A single arginine supplies the only positive side chain on this patch of a DUF4873 domain-containing protein from Mycobacteriales. Around it lie strands and loops rich in alanine, glycine and proline, along with a pair of acidic residues.

The target: MRWRRARRGKYAADDPQAAFTDPEPAPDYSGPALLDAPGAEVAVRVALTGHLDPTDGLFHWYGRVSAAGAAELPDPGRGQVFLTVPGSAPAPGILQERDPWGNLRIAGIGAPPFPM

The starting design, a 74-residue minibinder that meets it with two helices: QQQRRRRANARASERAREEFLRRMFRIMAPELLRELERAAAAGGEGEEEALRRLRRDLEWFLRFMREYLAAQQQ

Folding the sequences together gives this model.
């Protein structure tokens, strides 16, 4: 996506400023969590957000999961995992692709693992 | 009727936070203890490496605990 340089011209900036990439919106939850996957229980850090999807009327939540130390993140499988944050019930989700930094993406539908 | 529901929700949240903490210790404490034992048994260059690893993981654990405590005050 290109960003308009807004000096005088009012043009969309041609923004190679990928180095200063537009900040992502603040997540709805960022902090510690527990990840339960088949054969693994892992302490993680997460950054999660979500929205009510108008097409199905359900809440969709998603975000990133990063390792919280020496522990390795489980491989993305086809099985359901559960994500728990402090004070909330475990929420079912699915692990998705790794990013170039080794973090995993996670997504779920229904009640999110974080308070709304 | 509403007050009873609020008390029940608060108590459930407190139990959930305590359970989270217990699970977190169960996962992390054995690893920290193994690292401490390695540091205590190591010598020379091995000791320095073991101490660096222990410090890294202990700092992570302490950060995790601080974030947990901050989440409780919300």
């Amino acid at each position: 996506m290109r960003w308009r340089r807004a000096r005088r011209g009012k043009y969309a900036a041609d923004d190679p400023q990928a180095a200063f990439t537009d900040p992502e919106p603040a997540p709805d939850y960022s902090g510690p969590a527990l990840l339960d996957a088949p054969g693994a229980e892992v302490a993680v850090r997460v950054a999660l957000t979500g929205h009510l999807d108008p097409t199905d009327g359900l809440f969709h939540w998603y975000g990133r999961v990063s390792a919280a130390g020496a522990a390795e993140l489980p491989d993305p499988g086809r099985g359901q995992v559960f994500l728990t944050v402090p004070g909330s019930a475990p929420a079912p989700g699915i692990l998705q692709e790794r990013d170039p930094w080794g973090n995993l993406r996670i997504a779920g539908i229904g009640a999110p693992p974080f308070p709304m | 009727q509403q007050q009873r529901r609020r008390r029940a929700n608060a108590r459930a949240s407190e139990r959930a936070r305590e359970e989270f903490l217990r699970r977190m210790f169960r996962i992390m404490a054995p690893e920290l203890l193994r690292e401490l034992e390695r540091a205590a048994a190591a010598g020379g260059e091995g000791e320095e490496e073991a101490l660096r690893r222990l410090r890294r993981d202990l700092e992570w654990f302490l950060r995790f605990m601080r974030e947990y405590l901050a989440a409780q005050q919300q």

Nothing here was measured in a lab: both the structures and the effect of each change come from computation. Every swap is in the binder, and every mutant is built from and compared with the best design so far, the incumbent.

What do p.Arg23His, p.Trp60Val and p.Tyr68Trp do together? On the target, the arginine touches Leu34 and forms salt bridges with Asp36 and Glu41, the tryptophan covers Ala43 and Ala68, and the tyrosine meets Pro86.

Result: The mutant ranks worse, with no reliable placement on the target. Lost salt bridges could contribute, but no swap can be singled out.

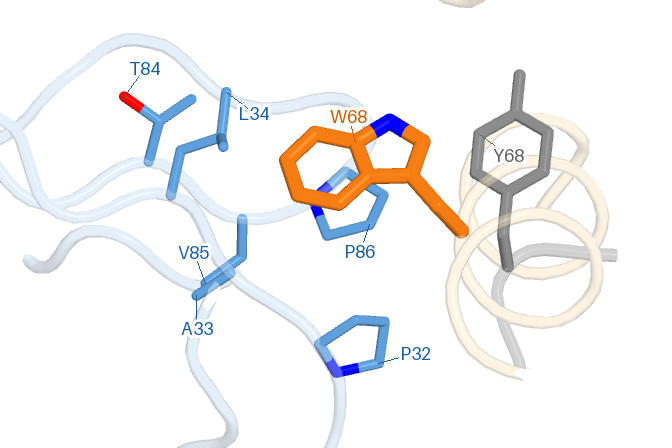
The p.Tyr68Trp swap near target Pro32 and Pro86, with the old side chain gray, the new one orange and target residues blue. Each close-up shows one of several predicted models, with close polar atoms joined by dashes; a bond that most other predictions lack is treated as absent in the text.

How about p.Phe20Tyr, p.Arg23Met and p.Phe64Tyr? Binder Phe20 lies against the target's Pro32, Ala33, Leu34, Thr84, Val85 and Pro86. Arg23 pairs with the target's acids, and Phe64 touches its Pro32.

Result: Predicted affinity decreases sharply, and the pose becomes uncertain. Added hydroxyls, the missing charge or both may be responsible.

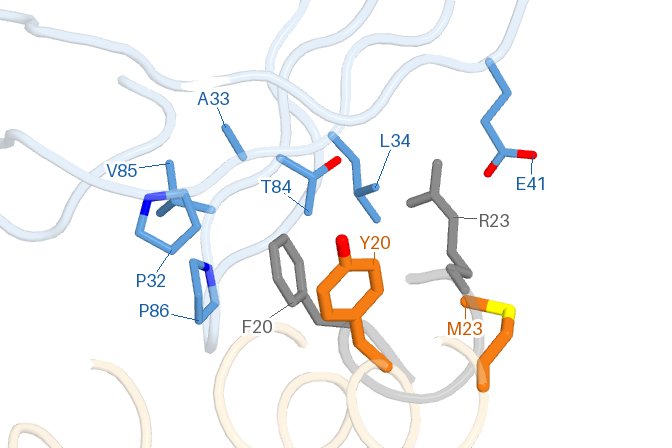
The p.Phe20Tyr and p.Arg23Met swaps overlaid on the earlier pose, near target Pro32, Leu34 and Glu41.

What follows from p.Ile27Asn? This first-helix isoleucine rests against target Glu41.

Result: The mutant is far less likely to bind, by the model, and finds no dependable pose. Asparagine probably gives up nonpolar packing, and it is also a poor helix former.

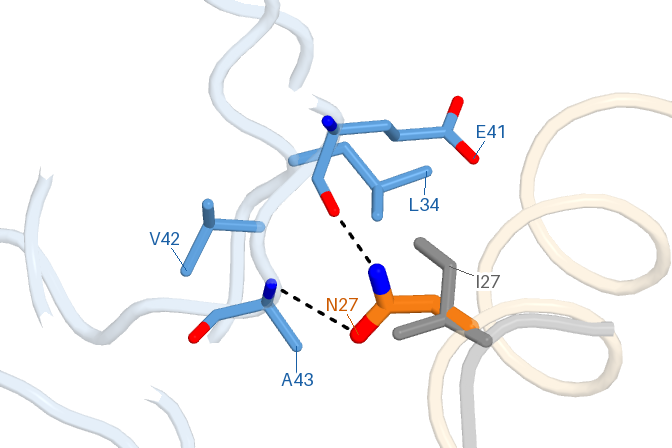
The p.Ile27Asn swap near target Leu34, Glu41 and Ala43.

What about p.Phe20Ser? The ring it replaces spans the target's Pro32–Leu34 and Thr84–Pro86 stretches.

Result: The swap is computed to be strongly unfavorable, leaving the binder's position unresolved. Serine presumably cannot fill the ring's space.

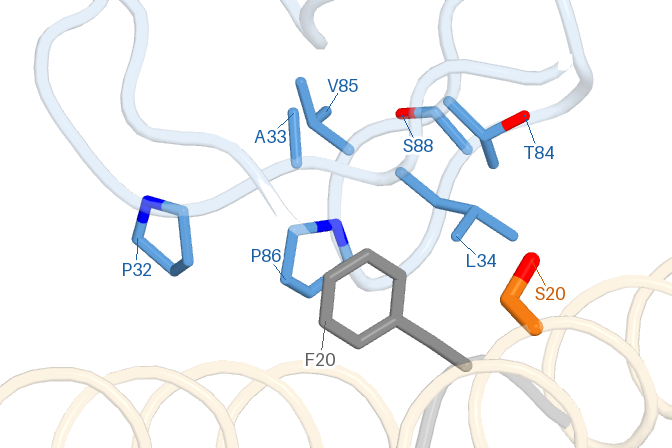
The p.Phe20Ser swap near target Pro32, Leu34 and Pro86.

How does p.Glu67Tyr fare? This second-helix glutamate touches target Pro32 and forms a salt bridge with Arg45, the site's lone arginine.

Result: Predicted affinity decreases, and no trustworthy pose emerges. Losing the charge pair is a plausible cause, as is the added bulk.

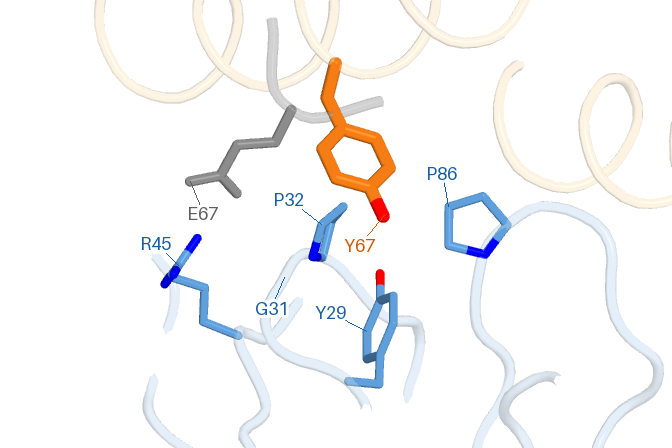
The p.Glu67Tyr swap overlaid on the earlier pose, near target Pro32 and Arg45.

What happens with p.Trp60Ile? The second-helix tryptophan leans on target Ala43 and Ala68.

Result: This mutant ranks better and becomes the incumbent. Isoleucine touches target Gly69, while binder Phe64 now reaches target Ala68. A smaller side chain may let the helix settle more comfortably against this loop. Valine is small too, but its earlier setback came alongside two other swaps.

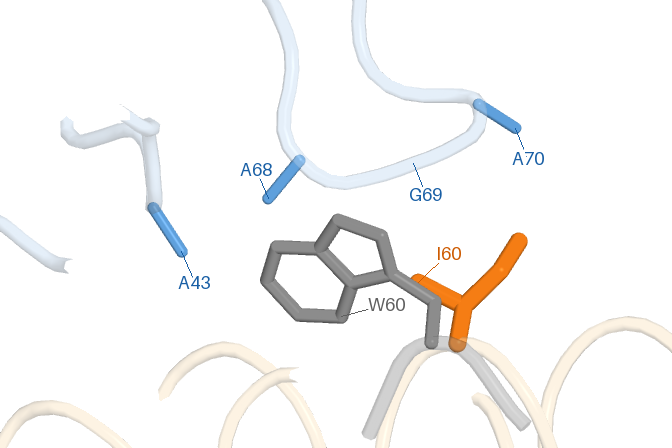
The p.Trp60Ile swap near target Ala43, Ala68 and Gly69.

What does p.Ser13Tyr do? The first-helix serine only grazes target Gly87.

Result: Predicted affinity increases, so the swap is kept. Tyrosine lies against Gly87, and binder Arg17 gains contact with target Pro86. Glycine leaves its backbone exposed, which probably offers the ring a flat resting place.

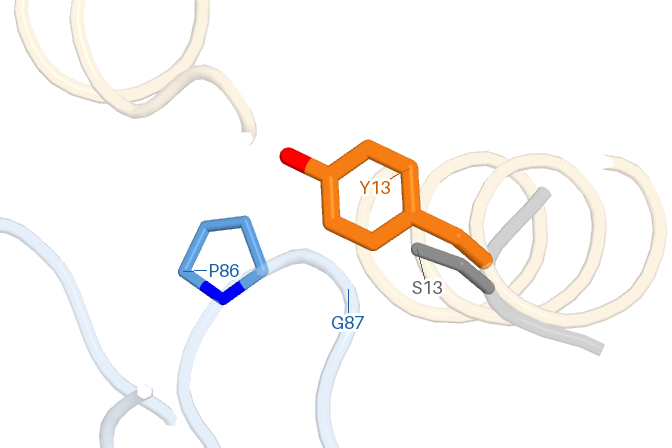
The p.Ser13Tyr swap near target Pro86 and Gly87.

How does p.Phe64Gln compare? In the incumbent, this second-helix ring contacts target Pro32, Ala43 and Ala68.

Result: The model makes binding less likely. Glutamine keeps Pro32 and hydrogen-bonds to the backbone of target Val44, but loses both alanines. The new bond apparently does not repay that packing.

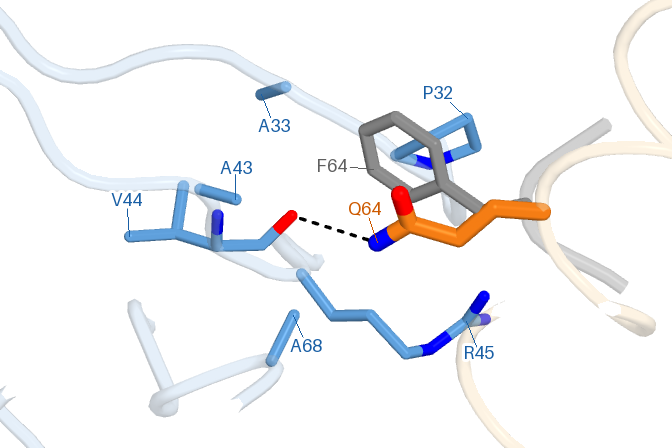
The p.Phe64Gln swap near target Pro32, Ala43, Val44 and Ala68.

What comes of combining p.Glu31Leu, p.Ile60Ala and p.Ala71Met? Binder Glu31 has no lasting target contact, Ile60 now just brushes the target's Ala68 and Gly69, and Ala71 touches its Pro86.

Result: The combination is computed to be favorable, and all three swaps carry forward. Met71 reaches target Tyr29, Pro32 and Pro86, Ala60 sits against target Ala68, and Leu31 still makes no stable contact. Binder Met24 picks up target Leu34 and Ala43, and binder Arg53 meets target Ala70, while Phe64 loses its alanine contacts. A flexible methionine among rings and a small residue beside the loop both make chemical sense, though the credit cannot be divided.

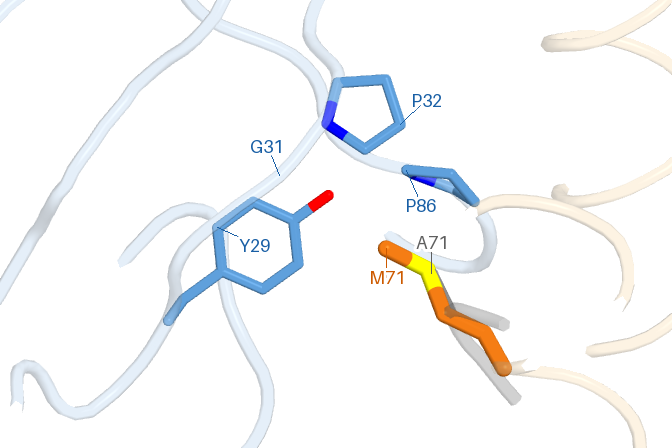
The p.Ala71Met swap near target Tyr29, Pro32 and Pro86.

And p.Phe20Arg with p.Arg23Val and p.Met71Gln? These replace the ring over target Leu34 and its neighbors, the partner of target Asp36 and Glu41, and the methionine against target Tyr29 and the prolines.

Result: The mutant ranks far worse and has no convincing pose. It puts charge and polarity on largely nonpolar surface while removing salt bridges, any of which could matter.

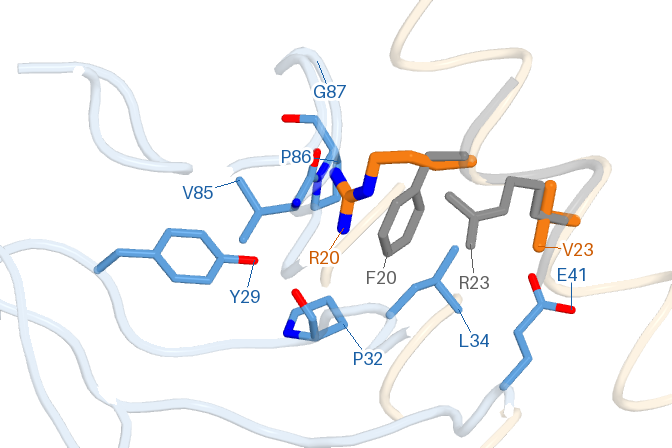
The p.Phe20Arg and p.Arg23Val swaps overlaid on the earlier pose, near target Pro32, Leu34 and Glu41.

What does p.Phe64Gln do in the current incumbent? Here the ring touches only target Pro32.

Result: Predicted affinity is about unchanged, and the incumbent stays. Glutamine contacts target Pro32 and Ala68 and again bonds to the Val44 backbone. Binder Ile27 gains target Val42, while the recent Met24 and Arg53 contacts disappear. Phenylalanine perhaps had less packing to lose this time, a reminder that a swap's effect depends on its neighbors.

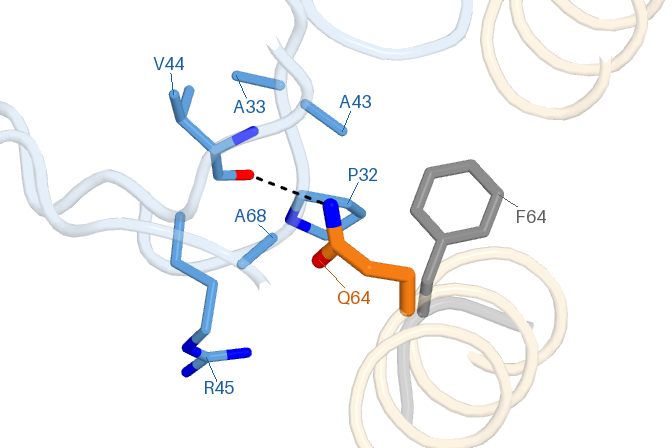
The p.Phe64Gln swap near target Pro32, Val44 and Ala68.

How about p.Phe20Gln? The ring still covers target Pro32–Leu34 and Thr84–Pro86.

Result: Binding becomes much less likely, by the model, with no settled pose. Glutamine is longer than serine, but its polar amide seems a poor substitute for the ring.

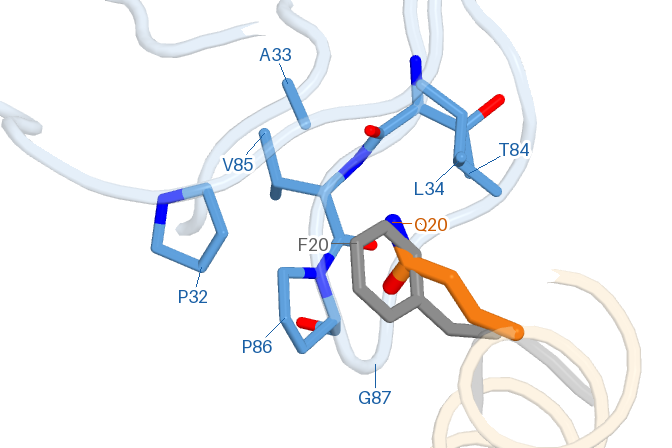
The p.Phe20Gln swap overlaid on the earlier pose, near target Pro32, Leu34 and Pro86.

What of p.Phe20Tyr alone? It adds a hydroxyl to the ring on that same target patch.

Result: Predicted affinity falls steeply, and the placement is unreliable. The snug site may have neither room nor a partner for the hydroxyl. This swap could by itself explain the earlier triple mutant that contained it.

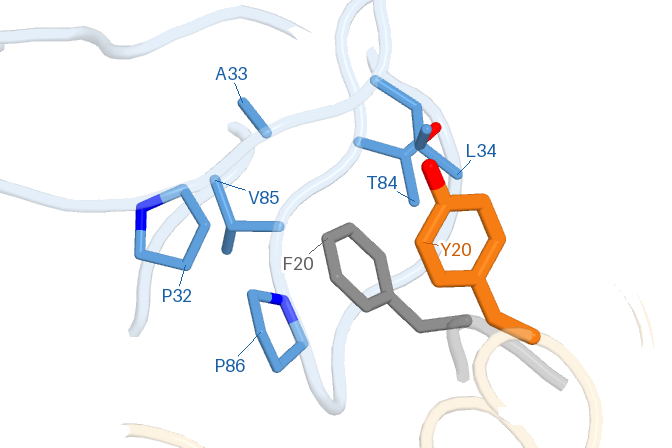
The p.Phe20Tyr swap overlaid on the earlier pose, near target Leu34, Thr84 and Val85.

How do p.Phe20Met, p.Ile27Met and p.Glu67Ile work together? On the target, the old residues meet the patch around Leu34, the side of Glu41, and Pro32 with Arg45, respectively.

Result: The set is computed to be highly unfavorable, and its pose is doubtful. All the replacements are hydrophobic, but a ring, a branched side chain and a salt bridge go at once, so the cause stays open.

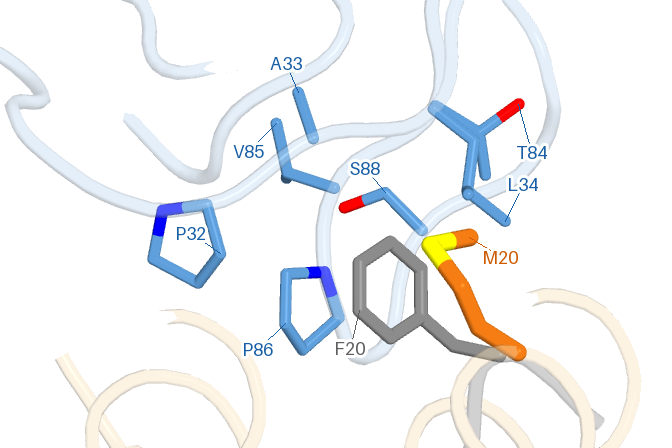
The p.Phe20Met swap overlaid on the earlier pose, near target Pro32, Leu34 and Pro86.

What changes with p.Arg23Lys? The arginine lies along target Leu34 and pairs with Asp36 and Glu41.

Result: The two designs rank about level, and arginine stays. Lysine keeps Leu34 and the Glu41 salt bridge but loses Asp36. Binder Phe64 gains target Ala43, Val44 and Ala68, while Met24 loses Ala43. A long, positive side chain appears to be enough.

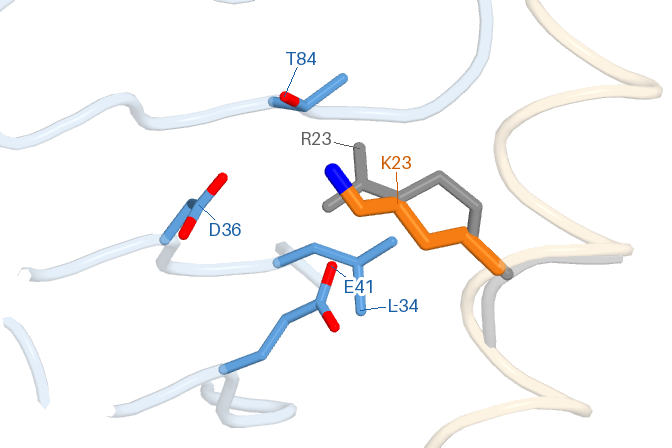
The p.Arg23Lys swap near target Leu34, Asp36 and Glu41.

How does p.Phe20Leu fare? The outgoing ring links target Pro32–Leu34 with Thr84–Pro86.

Result: The mutant ranks much worse, without a credible pose. Leucine is nonpolar but smaller and not flat, suggesting that the patch selects for shape as well as hydrophobicity.

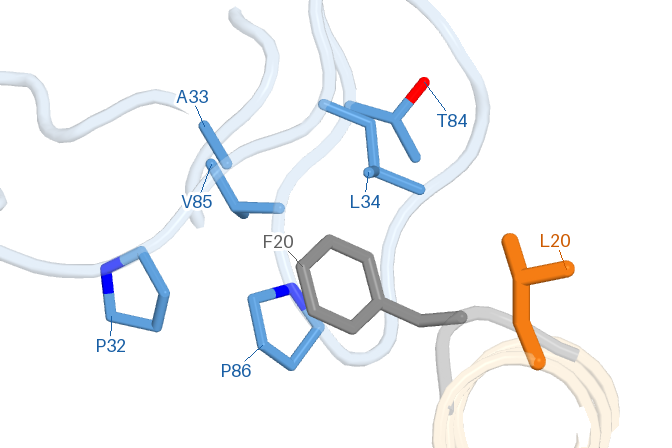
The p.Phe20Leu swap overlaid on the earlier pose, near target Pro32, Leu34 and Pro86.

What about p.Arg63Lys? This second-helix arginine touches target Arg45, bringing like charges together.

Result: Predicted affinity holds roughly steady, so the incumbent remains. Lysine keeps the same contact, and binder Phe64 gains target Ala43, Val44 and Arg45. Any repulsion presumably persists, since the charge is unchanged.

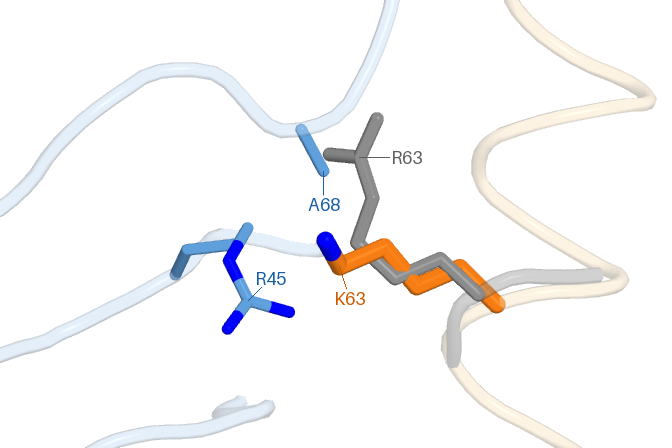
The p.Arg63Lys swap near target Arg45 and Ala68.

The best design overall carries p.Ser13Tyr, p.Glu31Leu, p.Trp60Ala and p.Ala71Met. It ranks far better than the start, and its predicted interface is confident.

Its sequence: QQQRRRRANARAYERAREEFLRRMFRIMAPLLLRELERAAAAGGEGEEEALRRLRRDLEAFLRFMREYLAMQQQ

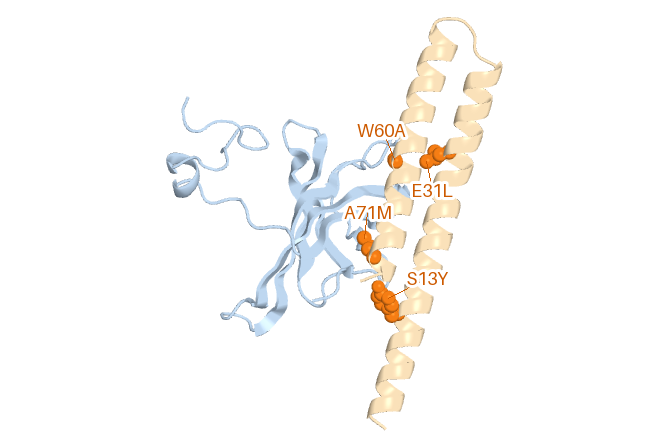
The final complex, with the target pale blue, the binder pale orange and side chains that differ from the start as orange spheres.

Above all, the predictions favor phenylalanine at binder position 20, lying across target Pro32–Leu34 and Thr84–Pro86. On the same helix, they favor tyrosine at 13 against target Gly87, isoleucine at 27 beside target Glu41, and arginine or lysine at 23 facing the target's acids.

On the second helix, they favor something smaller than tryptophan at 60, near the target's Ala68 loop, and glutamate at 67 opposite target Arg45. Methionine at 71 fits against target Tyr29 and the prolines, although it arrived together with Ala60 and Leu31 and was never tested alone. Position 63 accepts lysine as readily as arginine, while 64 tolerates glutamine in only one of the two settings tried.

The changes to avoid, by these predictions, are asparagine at 27, tyrosine at 67 and replacement of Phe20, where even tyrosine and leucine are computed to be very costly.